Editing a minibinder against a Streptomyces phage tail protein

A tryptophan stands out on the strands of this site, among small, often polar side chains, with charged loops nearby. The target is a phage tail protein from Streptomyces, possibly a single domain of it, and the binder is an 82-residue minibinder.

Target sequence: MQLVLDPPRGVAPVRLGMTLDEAVAAVSAWGEPRVYGADAVRDFDLVSTEYHGIGFQAALERDHRVTAVTVWAPDEDEALDVQVLLDGLDVFRTPADEILAHAARNGRHVNDEDPEAPYVPGVTLAFTRATSQDVPRDATGLPIRFTSVLVADEKYRTAEPLRASGEAGA

Starting design: MKELSKEERKKLKKLLREKVGLHVEGLIMKDDNTLVVFLRYGVKLYSFDYDLNTGDVSYYASTPDPVISIIYKARDIIKEFV

A model of the two together, with the target as the first chain:
């Protein structure tokens, strides 16, 4: 069983740009998804579900259309029967540094200012290995493997000035 | 001392992901009384501390306003859970 990460298009069966109804329909073969409506704090809708223990969430952050899909591995004491593939590499079973090296070898700019949450702008891919779970770790204390990945388009929030002082043009 | 167990942290992480709606990466016990919560906003990861004794939160001064709003929603969810 597989989920294929396909930036900037999405994670099949969900594609970026889908409406809420399209996204719900796309994942309904997996079971009834949960839909969380926008509220005063989170001003966008979510479609939340899972595929054989892999968490799967589509966020409709702009114009009521899917802008990002996040998938995450089950906790370490649960079976992981699904491959989550980026260019044929299982991102939850391949060492994180190998995933990042693959991206760099293919000419992608990897931002690893936060080694627990590196990302590839312009794709977009955003990974995480900041977990409280009891997982294998390297000599510096970083988890060996990623536990989640976000897929979005070329312009996803990487252009926002989220950093305070020190940015060019600030 | 209000340390959250491994099972309680798993349940809380799932609840936060569902209610906050941003990717909640993890919850770490920093010490006996402090929970650290990691949130993704955009491509970046942010964190805040939740004091299990007082219910107060703290976060870096550089935290953007949209993330601050989400931190306070998360606090209210954590407060009801614990």
């Amino acid at each position: 069983m597989q989920l294929v990460l396909d930036p900037p298009r999405g994670v099949a069966p969900v594609r970026l740009g889908m409406t809420l109804d399209e996204a719900v329909a796309a994942v309904s073969a997996w079971g009834e998804p949960r839909v969380y409506g926008a509220d005063a704090v989170r001003d966008f809708d979510l479609v939340s579900t899972e595929y054989h223990g892999i968490g799967f969430q589509a966020a409709l952050e702009r114009d009521h259309r899917v802008t990002a899909v996040t998938v995450w591995a089950p906790d370490e004491d649960e079976a992981l029967d699904v491959q989550v593939l980026l260019d044929g590499l299982d991102v939850f079973r391949t060492p994180a540094d190998e995933i990042l090296a693959h991206a760099a070898r293919n000419g992608r700019h990897v931002n690893d200012e936060d080694p627990e949450a590196p990302y590839v702008p312009g794709v977009t891919l955003a990974f995480t290995r900041a977990t409280s779970q009891d997982v294998p770790r390297d000599a510096t204390g970083l988890p060996i493997r990623f536990t989640s990945v976000l897929v979005a388009d070329e312009k996803y929030r990487t252009a926002e000035p989220l950093r305070a002082s020190g940015e060019a043009g600030a | 001392m209000k340390e959250l167990s491994k099972e309680e942290r798993k349940k809380l992480k799932k609840l936060l992901r569902e209610k906050v709606g941003l990717h909640v990466e993890g919850l770490i016990m920093k010490d006996d009384n402090t929970l650290v919560v990691f949130l993704r906003y955009g491509v970046k990861l942010y964190s805040f501390d939740y004091d299990l004794n007082t219910g107060d939160v703290s976060y870096y001064a550089s935290t953007p306003d949209p993330v601050i709003s989400i931190i306070y929603k998360a606090r209210d969810i954590i407060k009801e859970f614990v």

All structures and binding effects here are predicted by computation, with no experimental measurement. Each candidate is compared with the parent sequence, the best design so far, and its edits are carried forward only if it is predicted to bind more tightly.

1. Problem: What does K13H/E25S/K44L do, spanning the binder's first helix and two strands? Solution: The candidate is predicted to bind much more weakly. H13 loses the salt bridge to target D75, and binder K10 loses its bridge to D77. S25 still rests against target T128 but lacks glutamate's hydrogen bonds to T128 and S148. These polar losses probably outweigh L44's new contact with target L162.

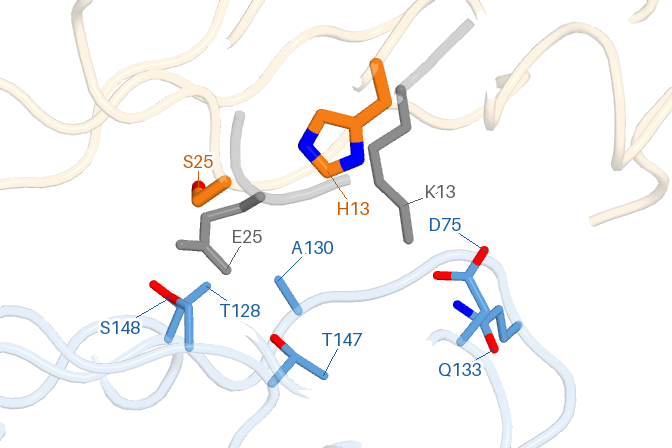
E25S and K13H are shown near target D75, T128 and S148, with old side chains gray, new ones orange and target residues blue. The close-ups each come from a single predicted structure, whose polar contacts are dashed; the text counts only contacts that most of the models share.

2. Problem: How does K6L/K10I/P64K fare, in the first helix and a loop? Solution: It is predicted to bind more weakly. I10 keeps lysine's contact with target D75 but has no charge to pair with D77. Binder position 6 stays peripheral, and K64 gains contact with target L162. The lost salt bridge may matter, although the binder also shifts as a whole.

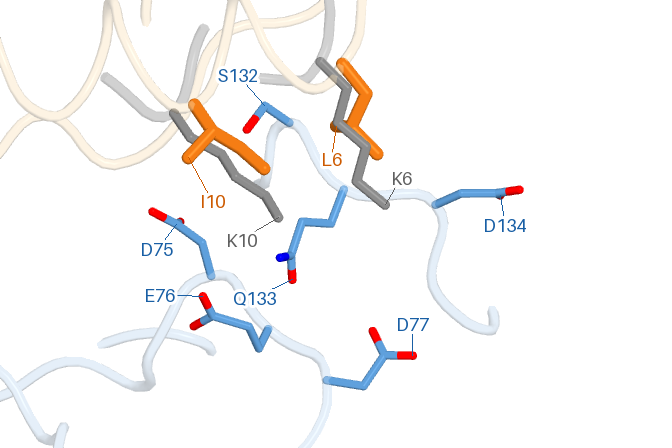
K10I and K6L are shown with target D75, D77, S132 and Q133.

3. Problem: What follows from E18L/G42Q/K73R, in both helices and a loop? Solution: Weaker binding is predicted. Binder E18 forms a salt bridge with target R34 and a hydrogen bond with Y36, whereas leucine merely grazes Y36. Binder K10's bridge to D77 also goes. Q42 settles against target Y156 and R73 stays against V41, apparently too little compensation.

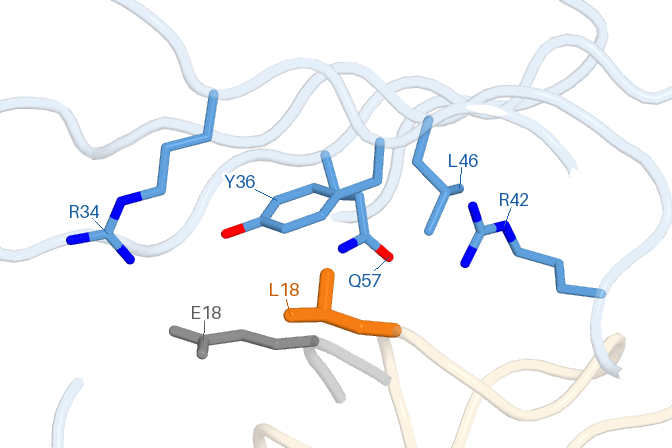
E18L is shown with target R34, Y36 and R42.

4. Problem: What is the effect of K44M/L45F in the third strand? Solution: This candidate is predicted to bind far more weakly. In the parent sequence, L45 lies against target A117 and T128, while K44 has no lasting partner. Phenylalanine may be too bulky there, but the candidate cannot be placed reliably on the target, so its contacts offer no explanation.

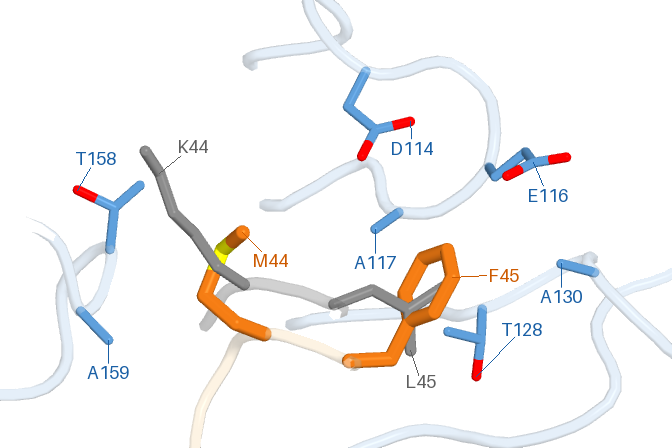
L45F and K44M are shown with target A117, T128 and A130.

5. Problem: What happens with L22H, in the loop after the first helix? Solution: The binder is predicted to bind more tightly, and L22H is carried forward. Leucine has no stable contact, whereas histidine nestles among target F44, A59, E61 and the tryptophan, W72. It hydrogen-bonds to Y156 and, through its backbone, to Q57, while binder H23 gains contact with F44. A polar ring seems well suited to this partly aromatic, partly polar pocket.

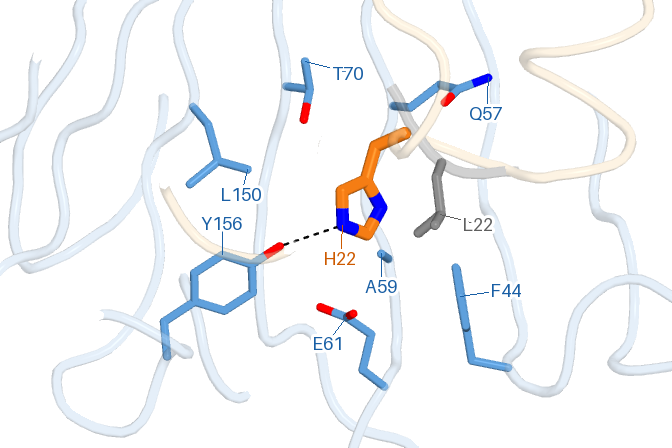
L22H is shown with target F44, Q57, E61 and Y156.

6. Problem: How does H23N/Y41Q compare, in that loop and the second strand? Solution: Predicted binding is much weaker. N23 gives up histidine's contact with target F44, and binder E25 parts from target T131. Binder position 41 only skims the target before and after. Losing ring packing is a plausible cause, but neither edit is tested alone.

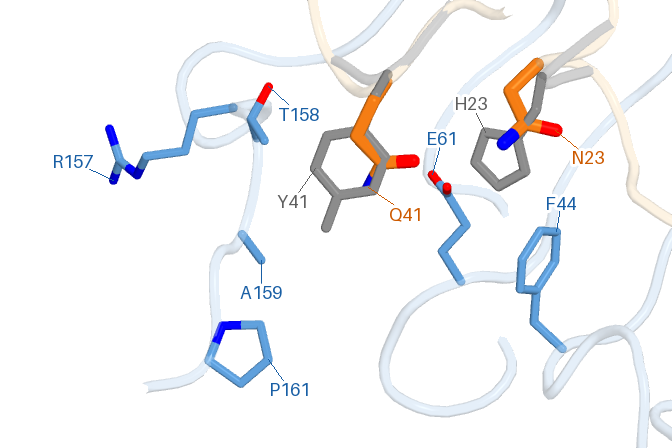
Y41Q and H23N are shown with target F44, R157 and A159.

7. Problem: What does R40H do in the second strand? Solution: The candidate is predicted to bind much more weakly. Arginine lies against target A126 and hydrogen-bonds to the F127 backbone; the shorter histidine touches T128 instead. Binder H23 and E25 lose their packing against F44 and T131. New contacts elsewhere, with target T147 and Y156, seem unable to offset this in the current parent sequence.

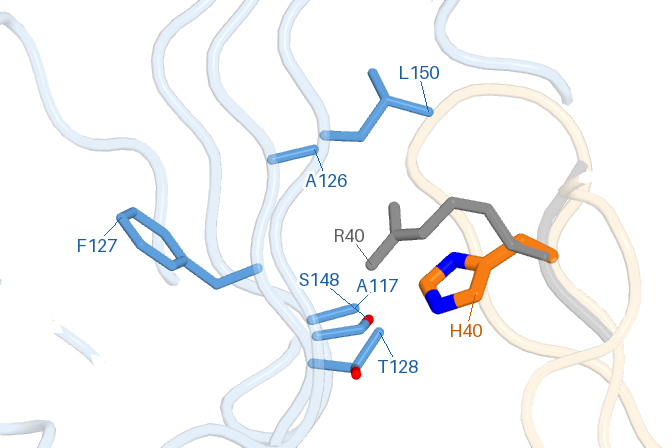
R40H is shown with target A126, F127 and T128.

8. Problem: What comes of E25D/I28K in the first strand? Solution: Tighter binding is predicted, and both edits join the parent sequence. Glutamate hydrogen-bonds to target S148, while aspartate bonds to both S148 and T128, suggesting a better fit to these hydroxyls. K28 keeps isoleucine's contact with target Q133, though it sits near the like-charged R137. Binder R40 trades its F127 bond for one to S148, and binder E18 loses its salt bridge. Neither edit can be credited separately.

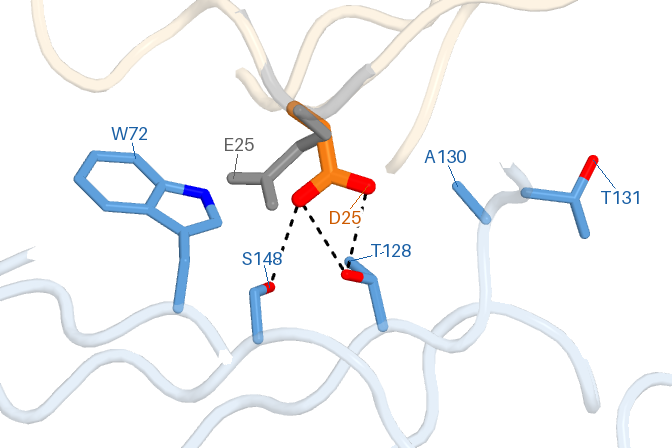
E25D is shown with target T128, T131 and S148.

9. Problem: How does K73Y fare in the second helix? Solution: It is predicted to bind far more weakly. Lysine hydrogen-bonds to the backbone of target A40 and V41. Tyrosine still touches V41 but bonds to D39 instead. A flexible amine probably suits this loop's carbonyls better, and added hydrogen bonds from binder E18 and D25 do not make up the difference.

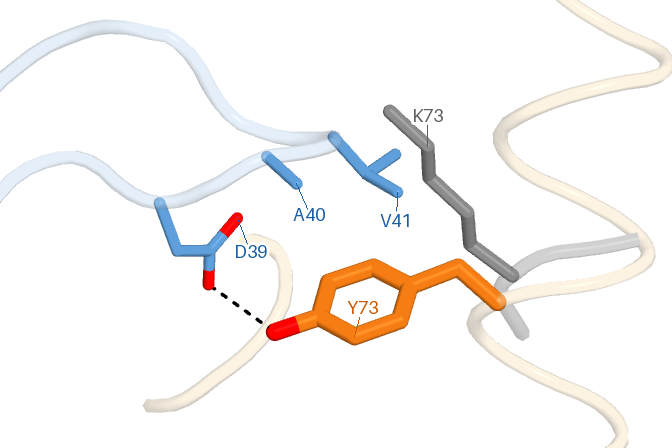
K73Y is shown with target D39, A40 and V41.

10. Problem: What happens when G21H adds a side chain to the loop after the first helix? Solution: Much weaker binding is predicted. Histidine presses against target L46 and Q57, which glycine only brushes, and the binder moves. Binder K14, E18 and H22 lose interactions with target E50, Y36 and Q57, respectively, although contacts form at S132 and E116. The original arrangement seems to leave little room here.

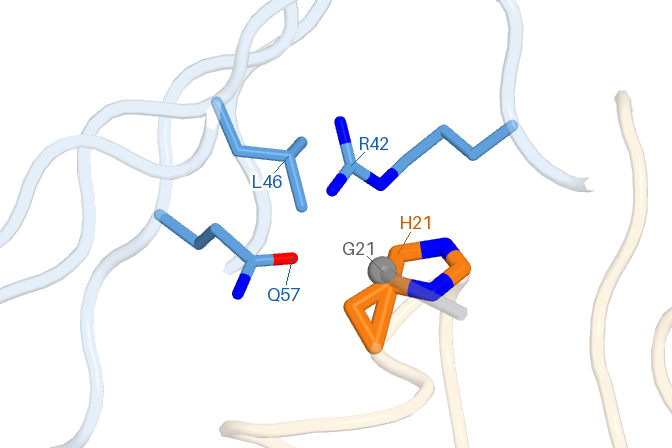
G21H is shown with target R42, L46 and Q57.

11. Problem: What does H22F/R40W/K44M do, across that loop and two strands? Solution: The candidate is predicted to bind much more weakly. F22 cannot make histidine's side-chain hydrogen bonds and hardly engages the pocket. W40 spreads over the target strands, including A126, T128 and L150, but loses arginine's bond to S148, while M44 finds no partner. The binder shifts, so the added bulk may displace more than it secures.

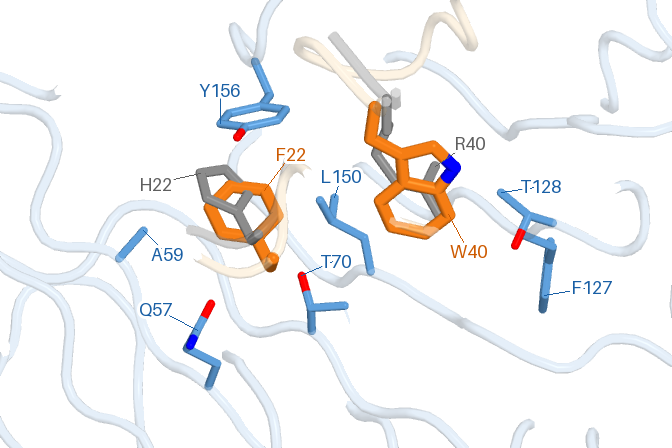
H22F and R40W are shown with target Q57, T128, L150 and Y156.

12. Problem: What is the effect of H22L alone? Solution: With leucine restored, the binder is predicted to bind more weakly. Leucine touches target L46 and A59, but the packing against F44 and W72 and the hydrogen bonds to Q57, E61 and Y156 disappear. This supports the inference that the pocket favors both a ring and polarity.

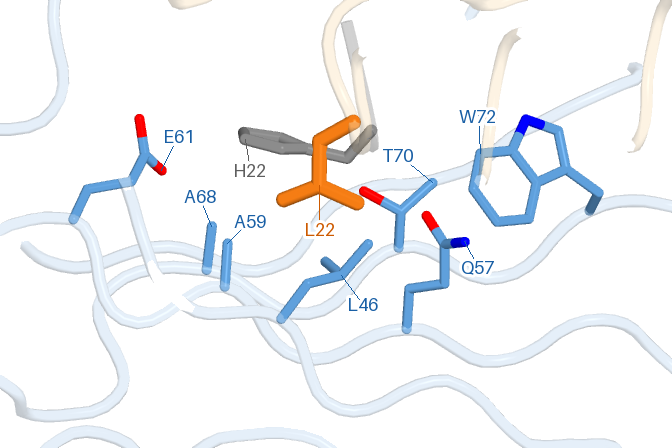
H22L is shown with target L46, A59, E61 and W72.

13. Problem: How does K10Y/K44Y/K73L compare, replacing lysines in both helices and the third strand? Solution: Predicted binding is weaker. Y10 and L73 stay against target D75 and V41 but lose the D77 salt bridge and the backbone hydrogen bonds, respectively. Binder L45 also leaves target T128. Gains such as Y44's contact with target E160 appear insufficient.

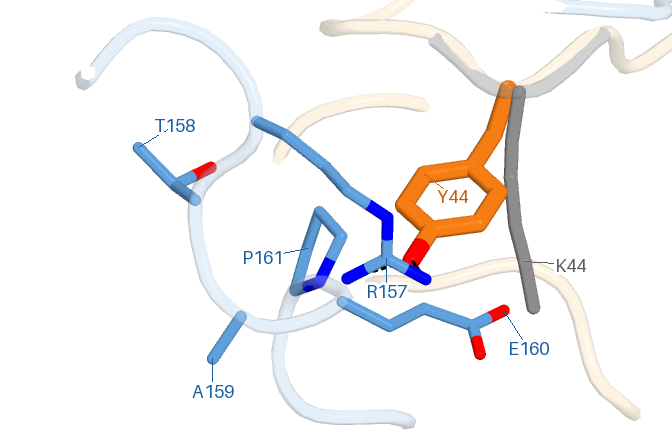
K44Y is shown with target A159, E160 and P161.

14. Problem: What follows from K10R/G21N/K28H, running from the first helix to the first strand? Solution: This candidate is predicted to bind far more weakly. R10 moves its salt bridge from target D77 to E78, and H28 adds a hydrogen bond to T131. N21 makes only glancing contact, but its neighbors H22 and H23 lose packing against target E61 and F44, and binder M29 loses its bond to Q133. Replacing glycine may disturb the loop, though that edit is not isolated here.

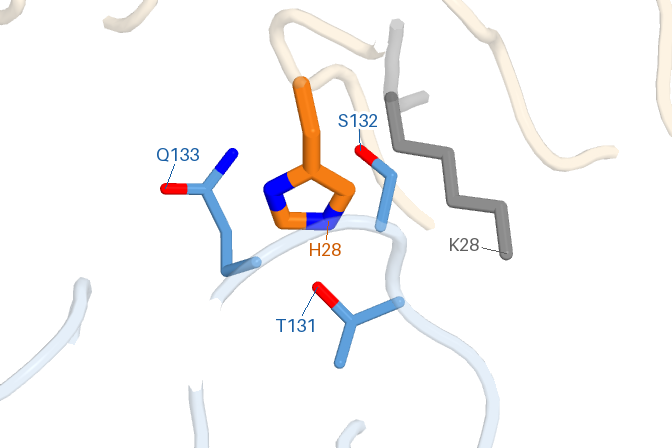
K28H is shown with target T131, S132 and Q133.

15. Problem: What does M1G/R40H/A61E do, at the N-terminus, second strand and a loop? Solution: It is predicted to bind more tightly, and all three edits are kept. H40 rests against target A126 and T128, replacing arginine's contacts with S148 and L150. Binder D25 gains a hydrogen bond to T131, while binder H23 leaves F44. Binder positions 1 and 61 have no lasting contacts before or after, so any contribution from them is unexplained. R40H fares differently in candidate 7, and either its companion edits or the inherited E25D/I28K could account for that.

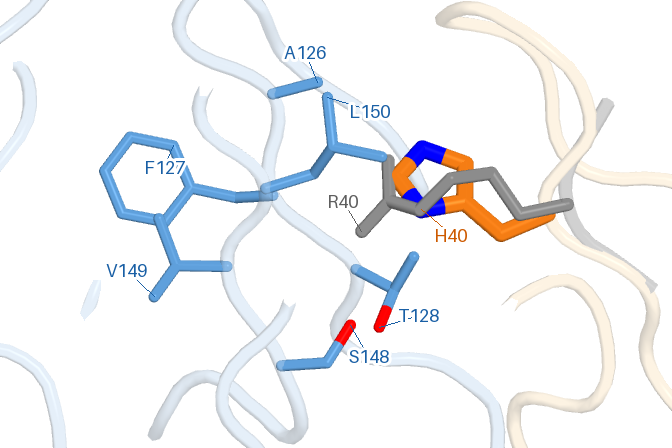
R40H is shown with target A126, T128, S148 and L150.

The best design overall carries M1G/L22H/E25D/I28K/R40H/A61E and is predicted to bind much more tightly than the starting design, with a confidently modelled interface.

Final design: GKELSKEERKKLKKLLREKVGHHVDGLKMKDDNTLVVFLHYGVKLYSFDYDLNTGDVSYYESTPDPVISIIYKARDIIKEFV

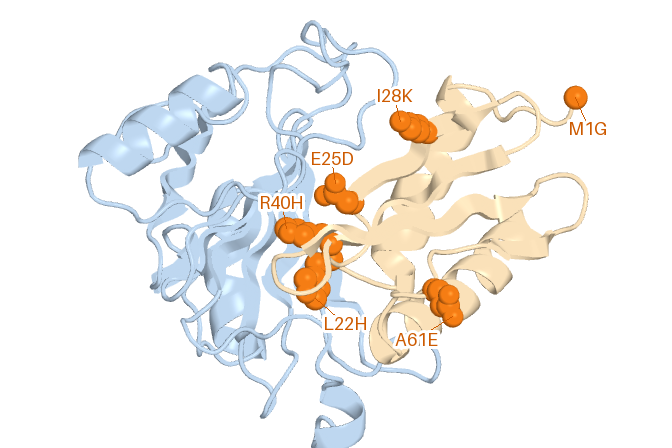
The final complex is shown with the target pale blue, the binder pale orange and side chains that differ from the start as orange spheres.

What does this target want from a binder? The predictions favor histidine at binder position 22, combining ring packing and hydrogen bonding beside target F44, W72 and Y156, with glycine before it. They favor an acid at position 25 facing target T128, T131 and S148, best seen as aspartate paired with binder K28. Lysine at 73 suits the backbone around target V41. On evidence from combined edits only, lysines at 10 and 13 suit the acidic D75 and D77 loop, and leucine at 45 suits the surface at T128.

The choice between arginine and histidine at binder position 40 appears to depend on the surrounding sequence. The predictions argue against added bulk at 21, against purely hydrophobic side chains at 22, and against trading salt bridges and hydrogen bonds for nonpolar contact.